# Shaping a nanobody against the toxin RelE

A lone phenylalanine sits on a strand of the target site, beside a helical surface where aliphatic side chains lie among arginines and acidic residues. The target is the addiction module toxin RelE from the Parcubacteria group, and the binder is a nanobody. All structures here are models, and every gain, loss or lack of change is a computed estimate rather than a measurement.

Target sequence: MQEWQVEFTGEAENGLAKFGRPIRRRIIDRLDWLAKNFNDATPLPLGGDWKGFFKLRIGNWRALYKIEFQRRIITVHYIDIRDKIYRRRK

Starting nanobody: QVQLQESGGGLVQAGGSLRLSCAASGTIDSFDPMGWYRQAPGKEREFVATILYGISTKYADSVKGRFTISRDNAKNTVYLQMNSLKPEDTAVYYCAVSLGPKMRKVSEVDYWGQGTQVTVSS

Predicted structure:
């Protein structure tokens, strides 16, 4: 039996570091939920300049991630508030 | 206030295995980064492995594929399974906790255990 794993890029770690501990906990709890329920989840794909990314909504925050199905890895690339996150490159 | 108690060190022949344990008590959450560092004689303390936020693991290149970090949240205990041990793995192994967002560098560690000796002979 294989479980889904969460990995963070350096940019995602830097994004998490900007938030206080209660906000980081909320974001991490939501990502943990995503990994544990991924087989039943419906990933929300992004288009345009963000093709290949998916989004997870966490209140006013978004996590942008990629999926490696063969390795069962969710790689979180960016975490920021919804009004800022799509202004990033890639 | 966090107390860390390591155990499981010892003497082992090259190619062998050991499992280190670190029980955490005090004001700690399964969310907080936990991990292992090591210090060989005459060298700087170096990063070995971390479990970030209870959900993501990272390893030093020198131990990837041989060492596995895991955590038992019910016991507030983190483990380091060390397989295919080599003489260069000989060191005092320290359990570490960070209350901040990262734990890849010694400067990011907030609490240290007392250390447990691992000696790999031959």

Residues are numbered sequentially along each chain, not by an antibody scheme. All three binding loops of the starting nanobody reach the target. In CDR1, F31 lies against target R21, R24, R25 and I28, while D29 and D32 form salt bridges with target R25 and R21, respectively. In CDR2, Y53, I55 and S56 gather around the phenylalanine, target F8. In CDR3, P101 rests on target A17 and R24, K102 hydrogen-bonds to target N14, and R104 pairs with target E13.

## 1. D to F at position 29

Mutating D to F at position 29 in CDR1 leaves predicted affinity about the same. The salt bridge to target R25 gives way to a ring lying against target R21 and R25. Other contacts rearrange, and binder R104 loses its pairing with target E13. Aromatic rings can stack on arginine, which may offset these losses. The starting design is kept.

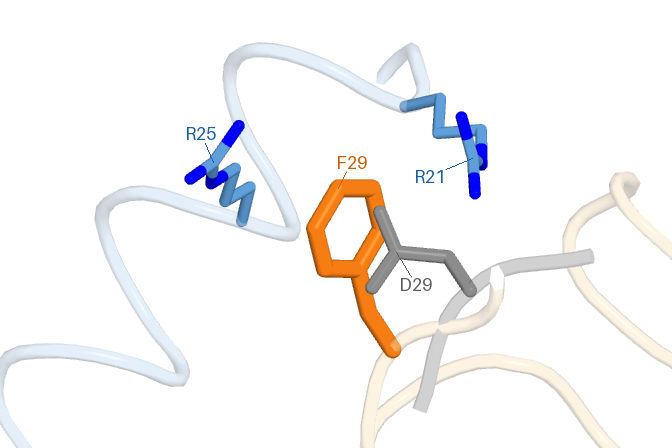
D to F at position 29, with the old side chain in gray, the new one in orange and target R21 and R25 in blue. In every panel, a dashed line is a polar contact in that particular model; the discussion ignores those that don't recur across predictions.

## 2. Positions 28, 99 and 105

This candidate combines I to G at position 28, L to D at position 99 and K to D at position 105, and the predicted effect is negative. Binder I28 in CDR1 and K105 in CDR3 have no lasting target contact beforehand, and L99 in CDR3 only grazes target R21 and R24. The variant cannot be placed reliably. Acids might seem suited to an arginine-rich surface, but the mutations may disturb the loops themselves, and none can be blamed individually.

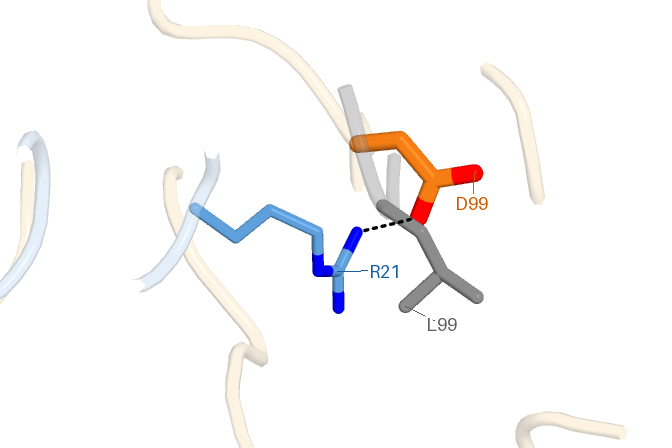
L to D at position 99, beside target R21.

## 3. L to F at position 99

With L to F at position 99, the predicted effect is neutral. The leucine's glancing contact with target R21 and R24 is replaced by a hydrogen bond from the F99 backbone to target R24. That bond does not involve the ring, which suggests that the larger side chain adds little. The mutation is not retained.

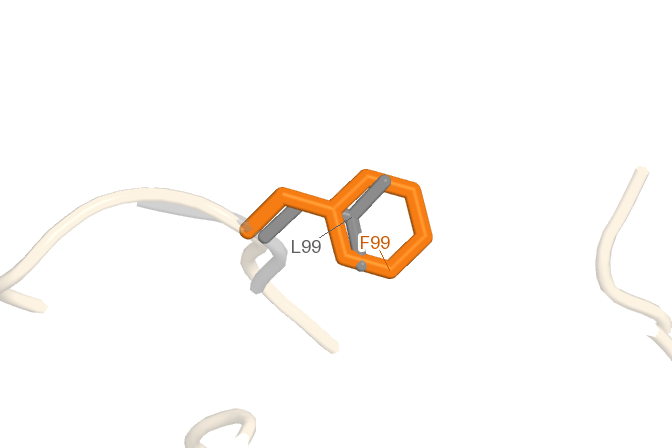
L to F at position 99, with no target residue near enough to be drawn.

## 4. L to K at position 52

Predicted affinity is lower after L to K at position 52 in CDR2. The leucine just reaches target E13, so a lysine could in principle form a salt bridge, but no dependable binding arrangement emerges. One possible reason is that a charge is poorly tolerated where leucine supports the loop's hydrophobic surface.

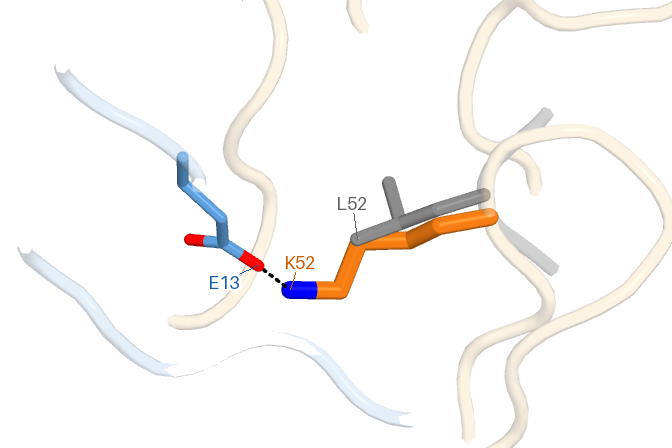
L to K at position 52, near target E13.

## 5. D to M at position 29

D to M at position 29 makes no appreciable difference to predicted affinity. The salt bridge to target R25 disappears, and methionine merely brushes target R21. Together with the phenylalanine result, this suggests that the bridge contributes little, as is common for ion pairs exposed to water. The starting nanobody remains the best design so far.

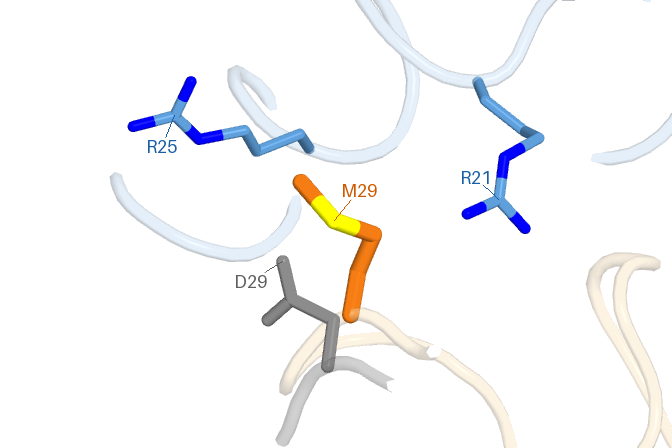
D to M at position 29, with target R21 and R25.

## 6. Positions 31, 55 and 56

Together, F to E at position 31, I to Q at position 55 and S to H at position 56 lower predicted affinity. In the parent, F31 covers target I28 and the nearby arginines, I55 touches target V6, F8, I28 and D32, and S56 hydrogen-bonds to the backbone of target V6. The candidate has no trustworthy pose to compare. Replacing hydrophobic side chains with polar ones plausibly costs packing, although the individual effects cannot be separated.

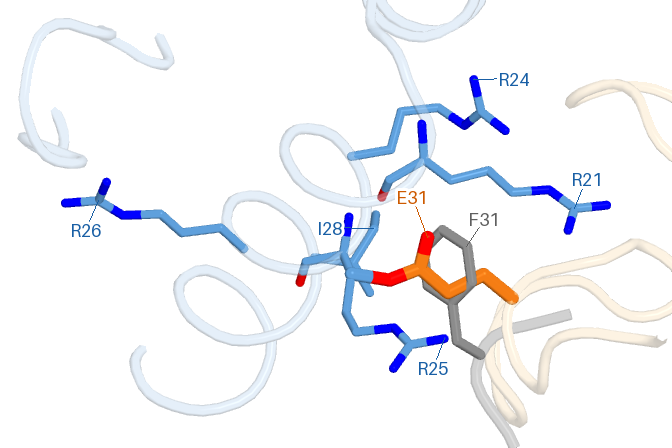
F to E at position 31, among target R21, R24, R25, R26 and I28.

## 7. Y to F at position 53

The predicted effect of Y to F at position 53 in CDR2 is positive. Both rings sit against target F8, L16 and I28, so the contacts alone do not explain the gain. The tyrosine hydroxyl may be poorly accommodated in this nonpolar patch, where it could lose water without finding a partner. The F53 candidate becomes the best design so far.

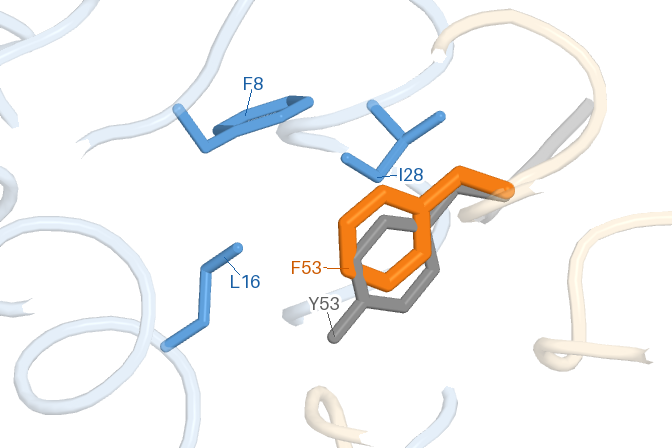
Y to F at position 53, with target F8, L16 and I28.

## 8. F to V at position 53

Predicted affinity holds steady after F to V at position 53. Valine loses the ring's contacts with target F8 and L16, keeps target I28 and adds target D32. Binder L52 now meets target F8 and I28, while binder I55 leaves F8 and forms a main-chain hydrogen bond with target V6. The neighbours appear to compensate for the smaller side chain. F53 stays.

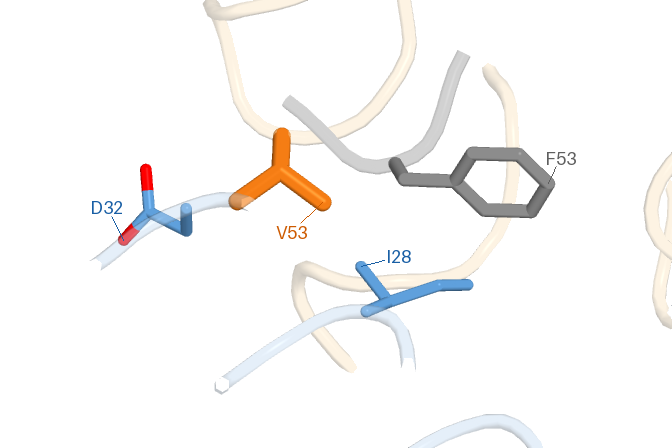
F to V at position 53 near target I28 and D32, with the old binder laid onto the new pose.

## 9. F to N at position 53

F to N at position 53 is also neutral in the prediction. Of the ring's partners, asparagine keeps only target I28. Binder L52 again takes over from I55 at target F8, and binder I55 gains the main-chain bond to target V6 and a contact with target L31. A ring at position 53 thus seems dispensable when the loop can adjust, though F53 is retained.

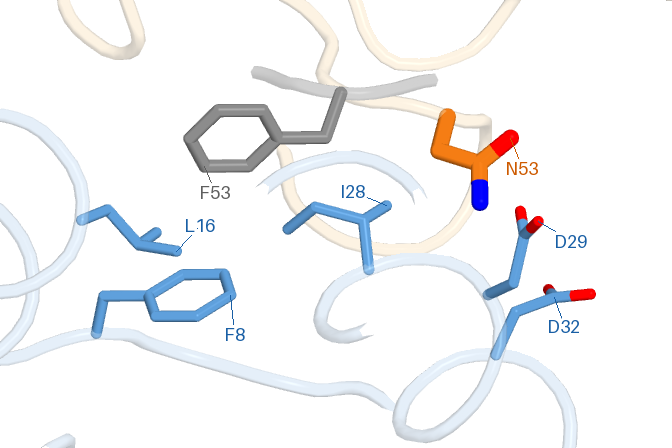
F to N at position 53, with target F8, L16, I28, D29 and D32.

## 10. Positions 30, 53 and 99

Combining S to N at position 30, F to L at position 53 and L to F at position 99 has a negative predicted effect. In the best design so far, S30 in CDR1 skims target R25, F53 occupies the nonpolar patch, and the L99 backbone bonds to target R24. The variant's placement is too uncertain to show what replaces them. Earlier tolerance at positions 53 and 99 points toward N30 or the combination, but neither cause is established.

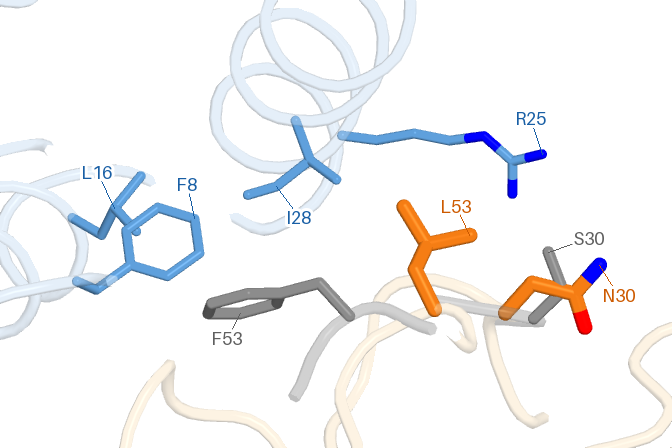
F to L at position 53 and S to N at position 30, laid onto the earlier design's pose beside target F8, L16, R25 and I28.

## 11. Positions 33, 53 and 99

A candidate with P to L at position 33, F to Y at position 53 and L to F at position 99 has essentially unchanged predicted affinity. Position 33 in CDR1 has no stable target contact with either residue. Y53 trades target F8 and L16 for target R25, to which it hydrogen-bonds, and keeps target I28. F99 adds contact with target R21, and binder D29 and D32 gain salt bridges to target R21 and R24. Finding a polar partner may ease the tyrosine's earlier cost. None of these mutations is carried forward.

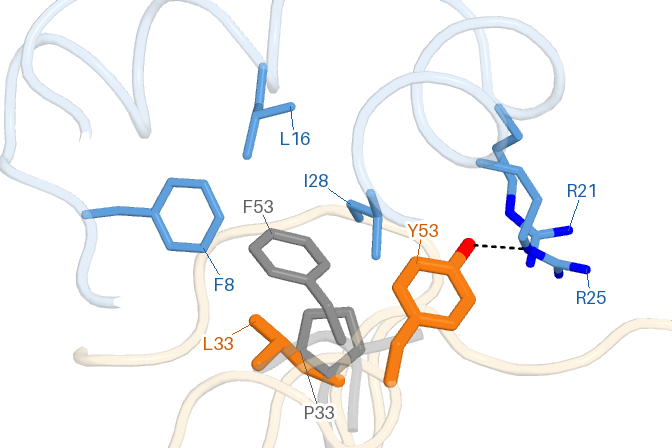
F to Y at position 53 and P to L at position 33, with target F8, L16, R21, R25 and I28.

## 12. Positions 30, 56 and 102

S to F at position 30, S to V at position 56 and K to R at position 102 together give much lower predicted affinity. Beforehand, S30 lies at the fringe near target R25, S56 bonds to the backbone of target V6 and touches target F8, and K102 hydrogen-bonds to target N14. No reliable complex is obtained afterwards. Valine lacks serine's hydroxyl and could crowd the target strand, but added bulk at either of the other positions could also be responsible.

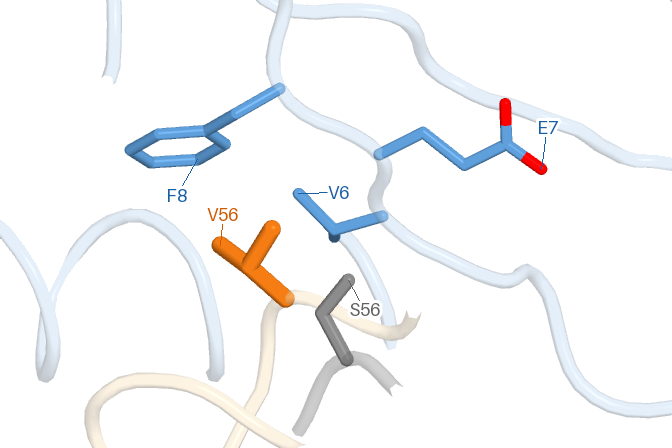
S to V at position 56, beside target V6, E7 and F8.

## 13. Positions 53, 55 and 104

With F to G at position 53, I to Y at position 55 and R to F at position 104, predicted affinity is much higher. The nanobody shifts on the target. G53 is left with only faint contact to target I28 and D32, while binder L52 settles against target I28. Where I55 lies on target V6, F8 and D32, Y55 extends along target D32, A35 and K36, and its backbone hydrogen-bonds to target D32 and the main chain of target V6. The backbone of binder G54 also bonds to target D32, although binder S56 loses its bond to target V6.

In CDR3, F104 rests against target E13, giving up arginine's salt bridge to that residue and its hydrogen bond to the backbone of target F8. A plausible reading is that glycine lets the CDR2 backbone approach the target while tyrosine covers more of the helix, but no mutation is tested alone. All three pass into the new best design so far.

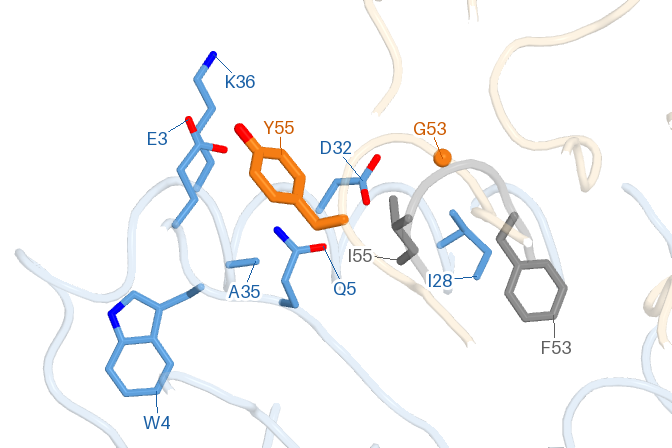
I to Y at position 55 and F to G at position 53, with target E3, W4, Q5, I28, D32, A35 and K36.

## 14. L to N at position 99

Changing L to N at position 99 has a neutral predicted effect. Both residues only graze target R21 and R24, and binder D29 gains a salt bridge to target R21 without evident benefit. Position 99 seems too peripheral for this change in polarity to matter, and leucine is kept.

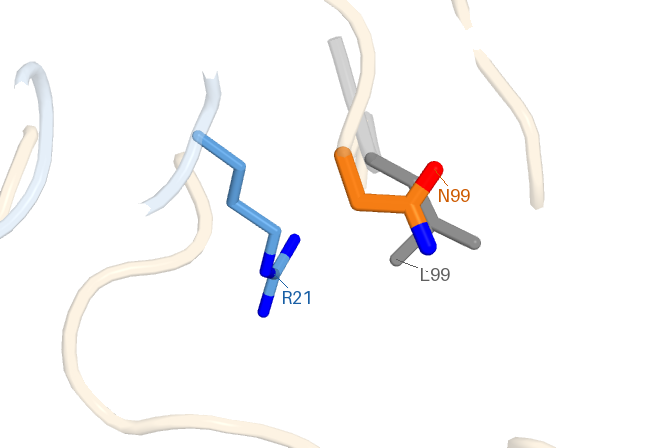
L to N at position 99, near target R21.

## 15. G to S at position 54

Predicted affinity is about the same after G to S at position 54 in CDR2. The hydrogen bond to target D32 persists. It comes from the binder's backbone, which probably explains why either small residue serves. Glycine remains in place.

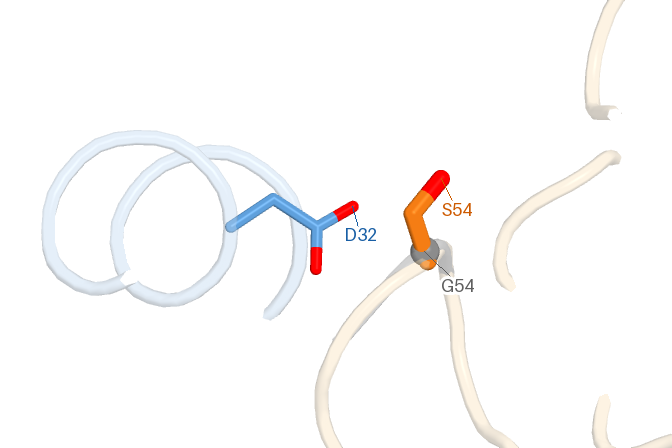
G to S at position 54, beside target D32.

## 16. Positions 28, 54 and 99

The joint predicted effect of I to G at position 28, G to S at position 54 and L to N at position 99 is neutral. Binder position 28 still has no lasting contact, S54 keeps the bond to target D32, and the N99 backbone bonds to target R24. Binder L52, S56 and P101 gain contacts with target F8, V6 and L16, respectively, while binder F31 loses target R21 and R24 and Y55 loses its bond to target D32. These changes may cancel, and the candidate is not adopted. Its tolerance of G28 hints that the aspartates were the greater problem in candidate 2.

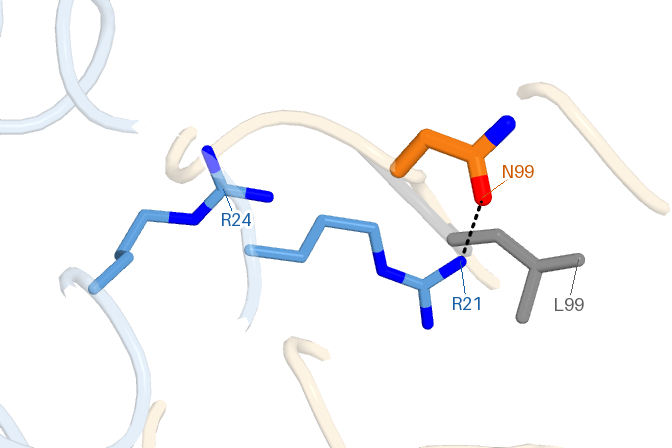
L to N at position 99, with target R21 and R24.

## The resulting design and what the target favors

The best design overall is candidate 13, which differs from the start by Y to G at position 53, I to Y at position 55 and R to F at position 104. Its predicted affinity is much higher than that of the starting nanobody, and its interface is modelled with moderate confidence.

Final nanobody: QVQLQESGGGLVQAGGSLRLSCAASGTIDSFDPMGWYRQAPGKEREFVATILGGYSTKYADSVKGRFTISRDNAKNTVYLQMNSLKPEDTAVYYCAVSLGPKMFKVSEVDYWGQGTQVTVSS

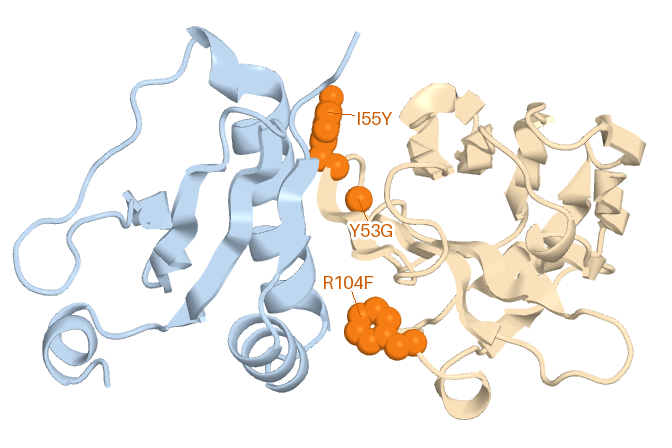
The whole final complex, with the target in pale blue, the binder in pale orange and side chains that differ from the start as orange spheres.

The predictions favor a CDR2 that combines backbone hydrogen bonds with nonpolar packing. Binder Y55 and T57 pair with the main chain of target V6, and the G54 and Y55 backbones bond to target D32. The side chains in this arrangement are a hydrophobic L52 against target I28, glycine at 53, a small residue at 54, an aromatic Y55 along the helix, and a small S56 against target V6 and F8. G53, Y55 and F104 are supported as a set.

Around this centre, the favored design keeps an aromatic F31 over target I28 and the arginines, and an acidic binder D32 opposite target R21. Binder P101 lies on target A17 and R24, K102 bonds to target N14, and target E13 is met by both the charge of K58 and the ring of F104.

Binder positions 29 and 99 accept several uncharged replacements without predicted gain. The predictions argue against lysine at 52 and, less specifically because they come in combinations, against polar replacements at 31 and 55, larger residues at 30 and 56, and aspartates at 99 and 105. None of the candidates that place a new opposite charge near a charged target residue raises predicted affinity.